The target is the ribonuclease P protein component from Pseudomonadota.

Target sequence: MASYPRTCRLTRPSEFQYVFERGLHRRVQVQGLFARVRESSSSQARLGFALSKRSLKHAVDRNRVKRLTRESFRLHREQLPRLDMVIITQSEVAQLNNAAILQQLDILWEQLSRLYPALKTTPQAKLTV

Starting binder sequence: MSERDRIEERERERVRERRREELLRRIRSALLDARRAYGAAVGSDPSSELNRIYDSIVGSILTFVVMLMQSPEGEAYGDIDAAEVLNMAEAIDQ

Structure prediction before any mutation:
Amino acid sequence: MASYPRTCRLTRPSEFQYVFERGLHRRVQVQGLFARVRESSSSQARLGFALSKRSLKHAVDRNRVKRLTRESFRLHREQLPRLDMVIITQSEVAQLNNAAILQQLDILWEQLSRLYPALKTTPQAKLTV
Amino acid sequence: MSERDRIEERERERVRERRREELLRRIRSALLDARRAYGAAVGSDPSSELNRIYDSIVGSILTFVVMLMQSPEGEAYGDIDAAEVLNMAEAIDQ
Repeated sequence: MASYPRTCRLTRPSEFQYVFERGLHRRVQVQGLFARVRESSSSQARLGFALSKRSLKHAVDRNRVKRLTRESFRLHREQLPRLDMVIITQSEVAQLNNAAILQQLDILWEQLSRLYPALKTTPQAKLTV
Repeated sequence: MSERDRIEERERERVRERRREELLRRIRSALLDARRAYGAAVGSDPSSELNRIYDSIVGSILTFVVMLMQSPEGEAYGDIDAAEVLNMAEAIDQ
């Protein structure tokens, strides 16, 4: 069963600072949102948000985007590279329905997996000697 | 909704927008100053330690903006746009 534990959430200032520092980080863009990513200091992928009121004026829409992103992340997190990820929305996201947002998130996860293959965890990878 | 209520709401929105613009000007100035101080200190041959410190300064500025956006205090600044601030930082680094 896929879960979304507190340990995979980025909420503290120091966690955002880690992702926003220059260095080994990348902006990965899809329609309506992008991610700033950095190799995680933990053993798992972690997710945070910086959602703009300018791109999502109504709180219900911001909560909708958060819910859809968390749901998609939860279902994919064990196959994702060990990245700390901050999701940032752009104004175009307001024009996307739920299915379109989920489709863009699937593209995002696929792009991250292609860009960071060395950081992926397979079901048996960490048992090697 | 009364005419007075509409006038007062427009005035509150104008105050928030002016605060947002001033904050963004100050953020841009802070990023530019950090970039220039870093460039002056390292010239063309930067050390890894000075690079890490500069990266941390930039990260702290961006983190402050994101935390302000998400706080009650951020309501005084209206519609802060995280993407705009991130674009600003990336442009200054080029």

All structures and binding effects described here are predicted by computation, and none has been measured.

## Design 1: E75D

E75D scores about level with the starting design, which remains the current lead. On binder helix 3, E75 only grazes target K53, whereas the shorter aspartate forms a salt bridge with it. The new pairing brings no clear benefit, perhaps because charges at the edge of an interface are already well served by water.

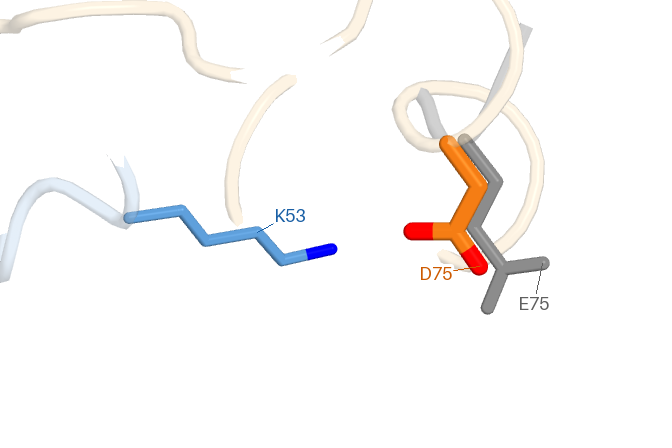
E75D beside target K53, with the old side chain in gray, the new one in orange and the target residue in blue. The close-ups each come from a single predicted structure, whose polar contacts are dashed; the discussion ignores those that don't recur across predictions.

## Design 2: V66R

V66R scores far below the current lead. V66, on binder helix 2, rests against a hydrophobic patch formed by target F16, F20 and A50. With arginine there, the binder cannot be placed reliably on the target. A long, charged side chain is probably a poor match for a nonpolar surface that compact valine covers well.

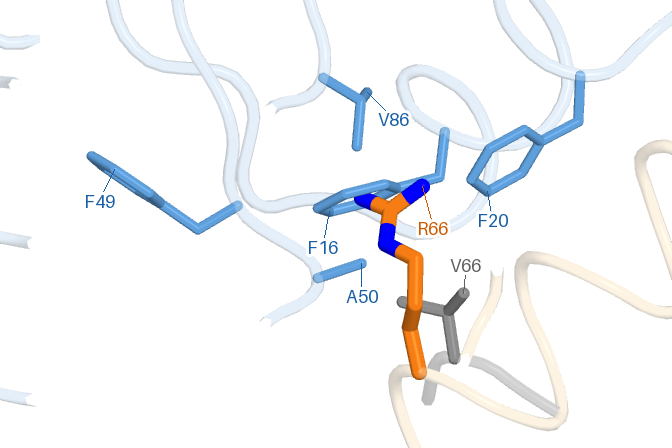
V66R laid onto the earlier design's pose, with target F16, F20, F49 and A50.

## Design 3: G59E

With G59E, the design scores far below the current lead. G59 lies on binder helix 2, just brushing Q17, F20 and E21 of a target helix. The variant has no dependable binding arrangement to inspect, but glutamate may be too large for the gap, and it would bring a negative charge close to target E21.

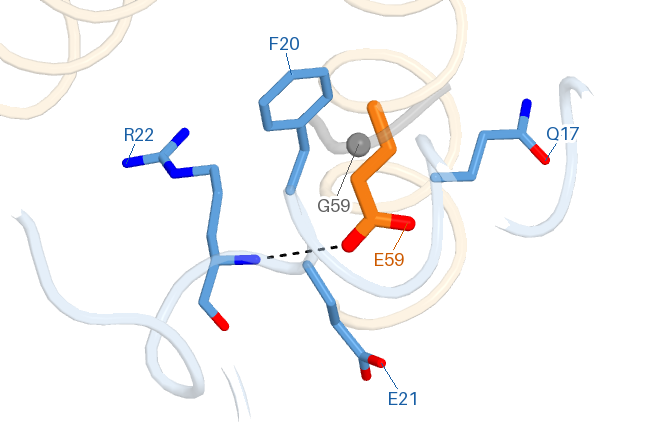
G59E with target Q17, F20, E21 and R22.

## Design 4: D79Y

The D79Y design lands far below the current lead. D79 belongs to a binder loop and lies against target K53 and R54, a positively charged stretch of loop. Tyrosine leaves the modelled complex uncertain. It removes a charge and adds a bulky ring, which may be hard to accommodate where the loops meet.

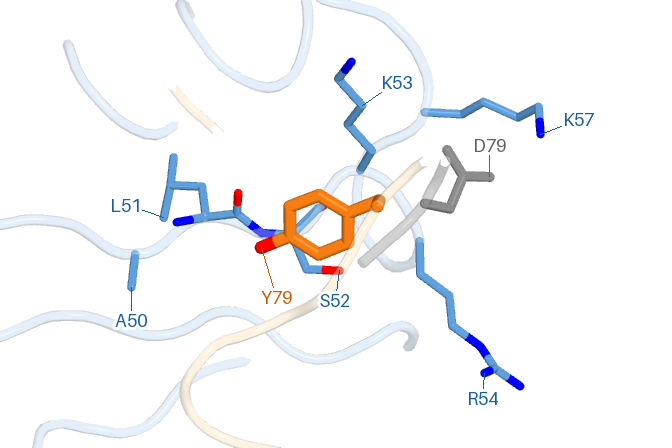
D79Y overlaid on the earlier design's pose, near target S52, K53 and R54.

## Design 5: G59A

G59A scores far above the current lead and is carried forward. Where glycine hardly reached the target, alanine's methyl group settles against target F20 and E21. Nearby, binder S60 and T63 gain hydrogen bonds to target Q17, although some contacts lapse, including the salt bridge from binder E90 to target R36.

The methyl probably fills a small gap between the helices, one too tight for glutamate. Alanine also favors a helical backbone more than glycine does, so it may steady binder helix 2.

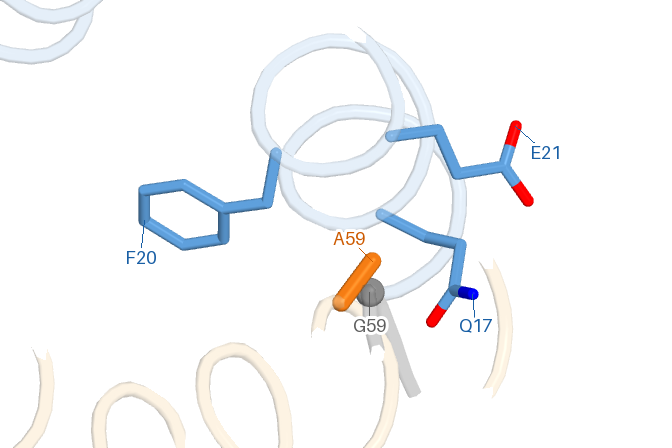
G59A with target Q17, F20 and E21.

## Design 6: R20P

R20P scores far below the current lead, which now contains G59A. R20, on binder helix 1, leans against target R54 despite their like charges. Proline makes no lasting target contact, and the salt bridge from binder E17 to target R54 disappears, as do backbone hydrogen bonds from binder S56 and S60 to target Q17. Proline lacks the amide hydrogen a helix needs, so a distorted helix plausibly outweighs any relief from charge repulsion.

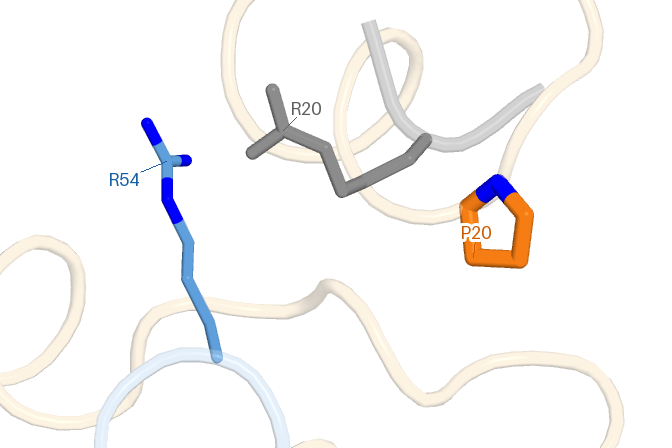
R20P beside target R54.

## Design 7: A59Q

A59Q puts the design far below the current lead. Alanine on binder helix 2 fits against target F20 and E21, but the glutamine variant yields no trustworthy placement. Because neutral glutamine fares badly here just as glutamate does, size seems a likelier common cause than charge.

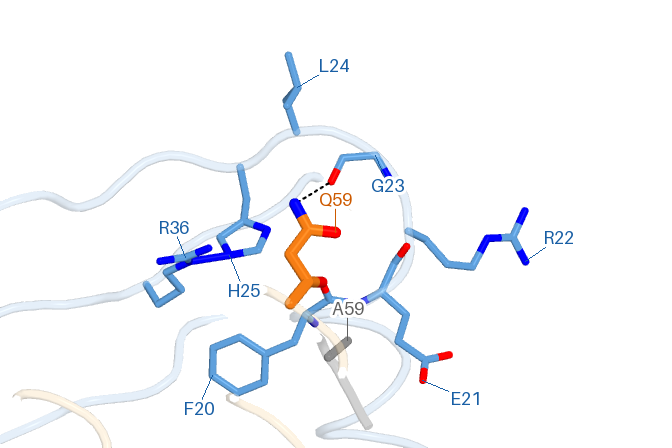
A59Q with target F20, E21, R22 and their neighbors.

## Design 8: V58D

The V58D variant scores far below the current lead. Neither valine nor aspartate at this position on binder helix 2 touches the target consistently. Even so, binder E17 and R20 lose contacts with target R54, and binder S60 loses its backbone hydrogen bond to target Q17. The effect looks indirect: valine may support the binder's own packing, which a charged residue poorly suited to helices could upset.

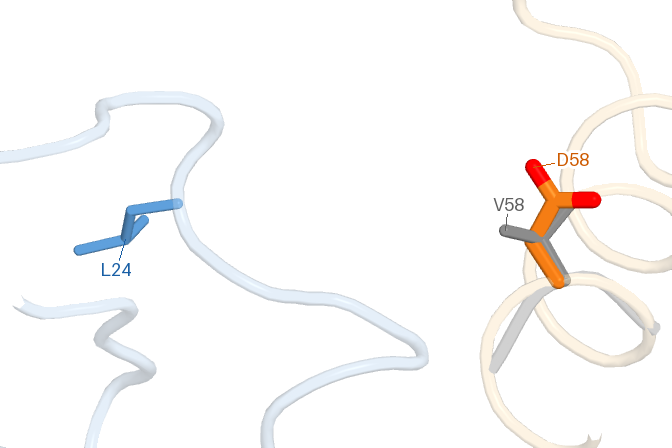
V58D with target L24.

## Design 9: D55N

D55N scores above the current lead and joins G59A in the designs that follow. Before the substitution, D55 on binder helix 2 sits against target G23; asparagine only skims target E21, R22 and G23. The gains appear elsewhere, as binder S56 forms a hydrogen bond with target E21 and binder M69 meets target L51. Removing a negative charge near target E21 may let that glutamate approach the binder more easily.

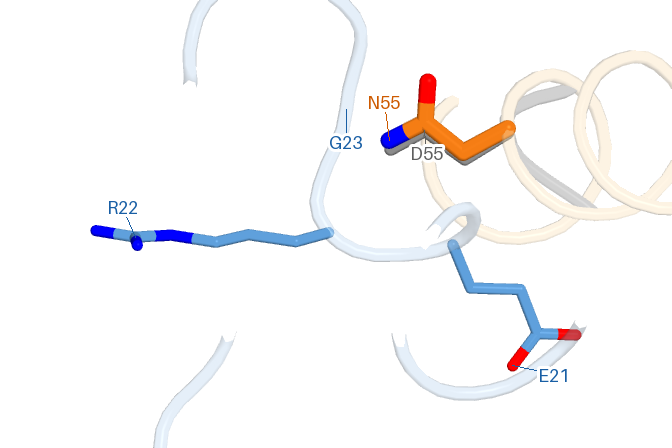
D55N with target E21, R22 and G23.

## Design 10: S56A/L86D

Together, S56A/L86D score far below the current lead. On binder helix 2, S56 hydrogen bonds to target Q17 through its backbone and also to target E21, while alanine scarcely reaches either. On binder helix 4, L86 lies against target F34 and R36. Aspartate still touches F34 and forms salt bridges with target R27 and R36.

Those bridges apparently fail to make up for lost hydrogen bonds, a charge beside an aromatic ring, or both. Neither substitution is tested alone, so the cost cannot be divided between them.

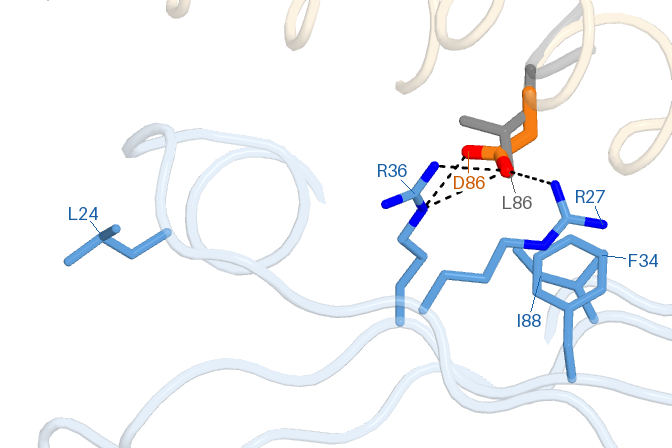
L86D with target L24, R27, F34, R36 and I88.

## Design 11: A59L/A83W

A59L/A83W comes in far below the current lead. Binder A59 nestles against target F20 and E21, and A83, on binder helix 4, against target F34. With both enlarged, the binder's position becomes uncertain. Crowding is a reasonable explanation and agrees with the other large residues tried at position 59, but the separate effect of tryptophan is unknown.

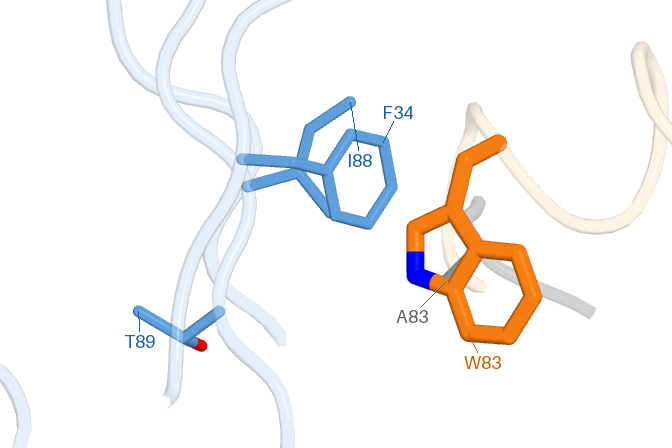
A83W with target F34, I88 and T89.

## Design 12: D93S

D93S scores roughly even with the current lead and is not kept. D93, near the end of binder helix 4, rests on target L24, which serine only brushes. This peripheral contact seems to contribute little, as might be expected of a carboxylate beside a hydrophobic side chain.

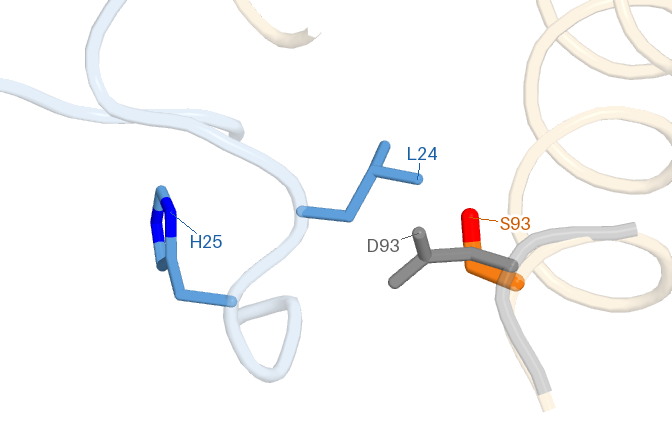
D93S with target L24 and H25.

## Design 13: E90H

With E90H, the design scores below the current lead. E90, on binder helix 4, forms a salt bridge with target R27. Histidine, usually uncharged, gives this up for a faint contact with target L24. The lost charge pairing is the likely cause, suggesting that this acid matters more than binder D93 a turn away.

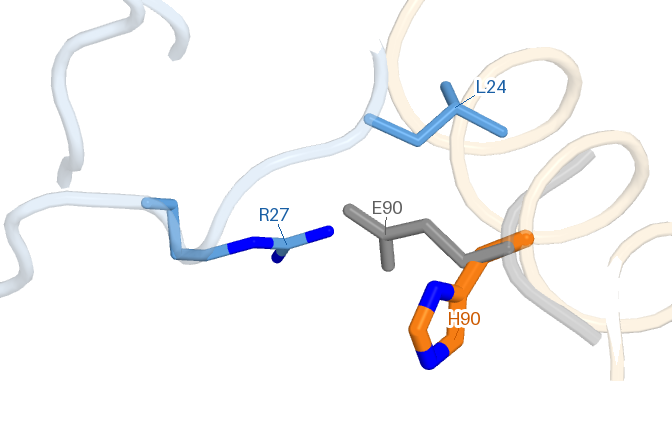
E90H with target L24 and R27.

## Design 14: L62W/E84Q

The pair L62W/E84Q scores far below the current lead. L62, on binder helix 2, presses against target F20, while E84, on binder helix 4, is barely within reach of target R54. The variant gives no reliable complex. An oversized tryptophan beside target F20 is a plausible cause, although the loss of charge at binder position 84 could also contribute.

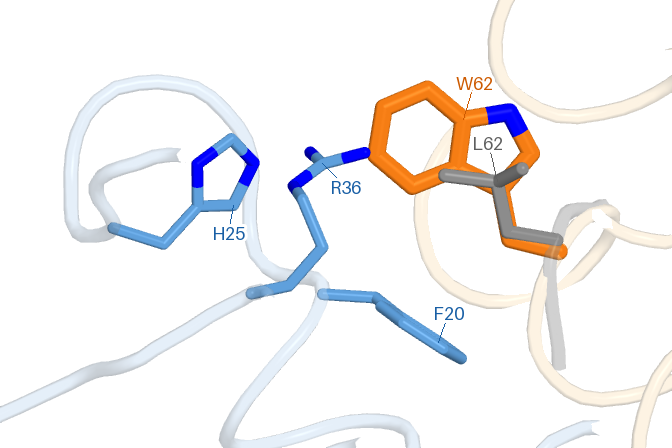
L62W with target F20, H25 and R36.

## Design 15: R20P

R20P, this time made alongside D55N and G59A, again scores far below the current lead. Binder position 20 loses its contact with target R54, and hydrogen bonds from binder helix 2 to target Q17 and E21 go too. New packing, such as binder L86 against target F20, does not compensate. The repeated result supports the idea that proline disturbs binder helix 1.

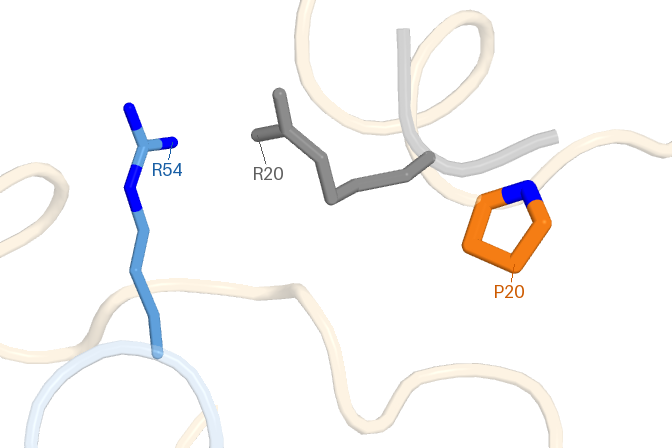
R20P shown with target R54.

## Design 16: I7E/D79N

I7E/D79N scores above the current lead and replaces it. Position 7, on binder helix 1, has no persistent target contact as either residue. In the binder loop, D79 lies against target K53 and R54, and asparagine keeps only the K53 contact. Binder M69 and G78 gain backbone hydrogen bonds to target K53 and R54, respectively, while some other contacts fade, including that of binder D81 with target R54.

Asparagine is close to aspartate in size and may let the loop settle differently without tyrosine's bulk. I7E could instead act through the binder's own helix or overall charge, so neither substitution can take sole credit.

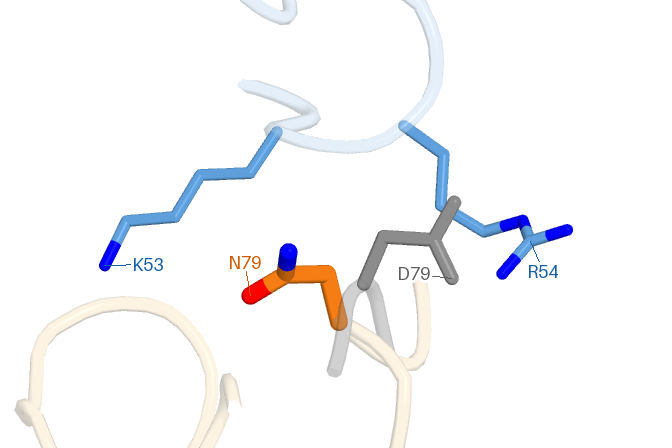
D79N with target K53 and R54.

## The resulting binder

The best design overall carries I7E/D55N/G59A/D79N. It scores far above the start, and its interface is predicted with confidence.

Final binder sequence: MSERDREEERERERVRERRREELLRRIRSALLDARRAYGAAVGSDPSSELNRIYNSIVASILTFVVMLMQSPEGEAYGNIDAAEVLNMAEAIDQ

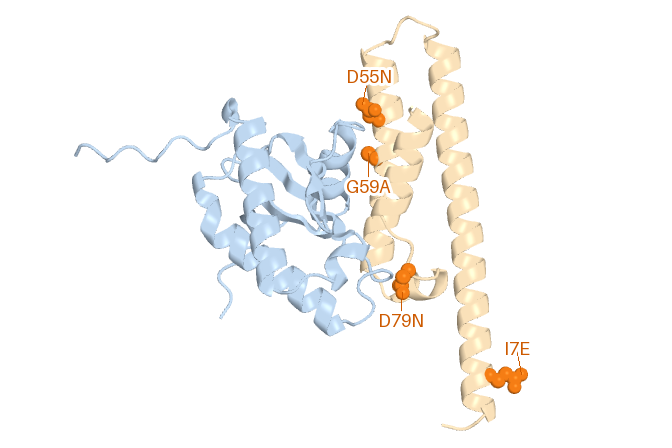
The whole final complex, with the target in pale blue, the binder in pale orange and the side chains of I7E/D55N/G59A/D79N as orange spheres.

## What this target wants

The predictions favor a close hydrophobic fit between binder helix 2 and the target helix bearing P13, F16 and F20, supplied by binder A59, L62, V66 and M67. Position 59 gives the clearest lesson: alanine does far better than glycine, and every design with something larger there does far worse. Alongside this patch, binder S56, S60 and T63 offer small hydrogen-bonding side chains to target Q17 and E21, and neutral asparagine is preferred to aspartate at binder position 55.

On binder helix 4, the favored designs keep nonpolar A83 and L86 against target F34, and acidic E90 opposite target R27. Target residues F49 to R54 are met by binder M69, Q70 and the loop containing G78, N79 and D81, with binder E17 and R20 reaching R54 from helix 1. A compact polar residue appears to suit binder position 79, though asparagine is tested only together with I7E.

The predictions argue against bulk at binder positions 59 and 79, arginine in place of V66, aspartate in place of V58, and proline at position 20. They also give no reason to add salt bridges for their own sake: the one at binder position 75 makes no clear difference, and those at position 86 come in a design that scores far lower.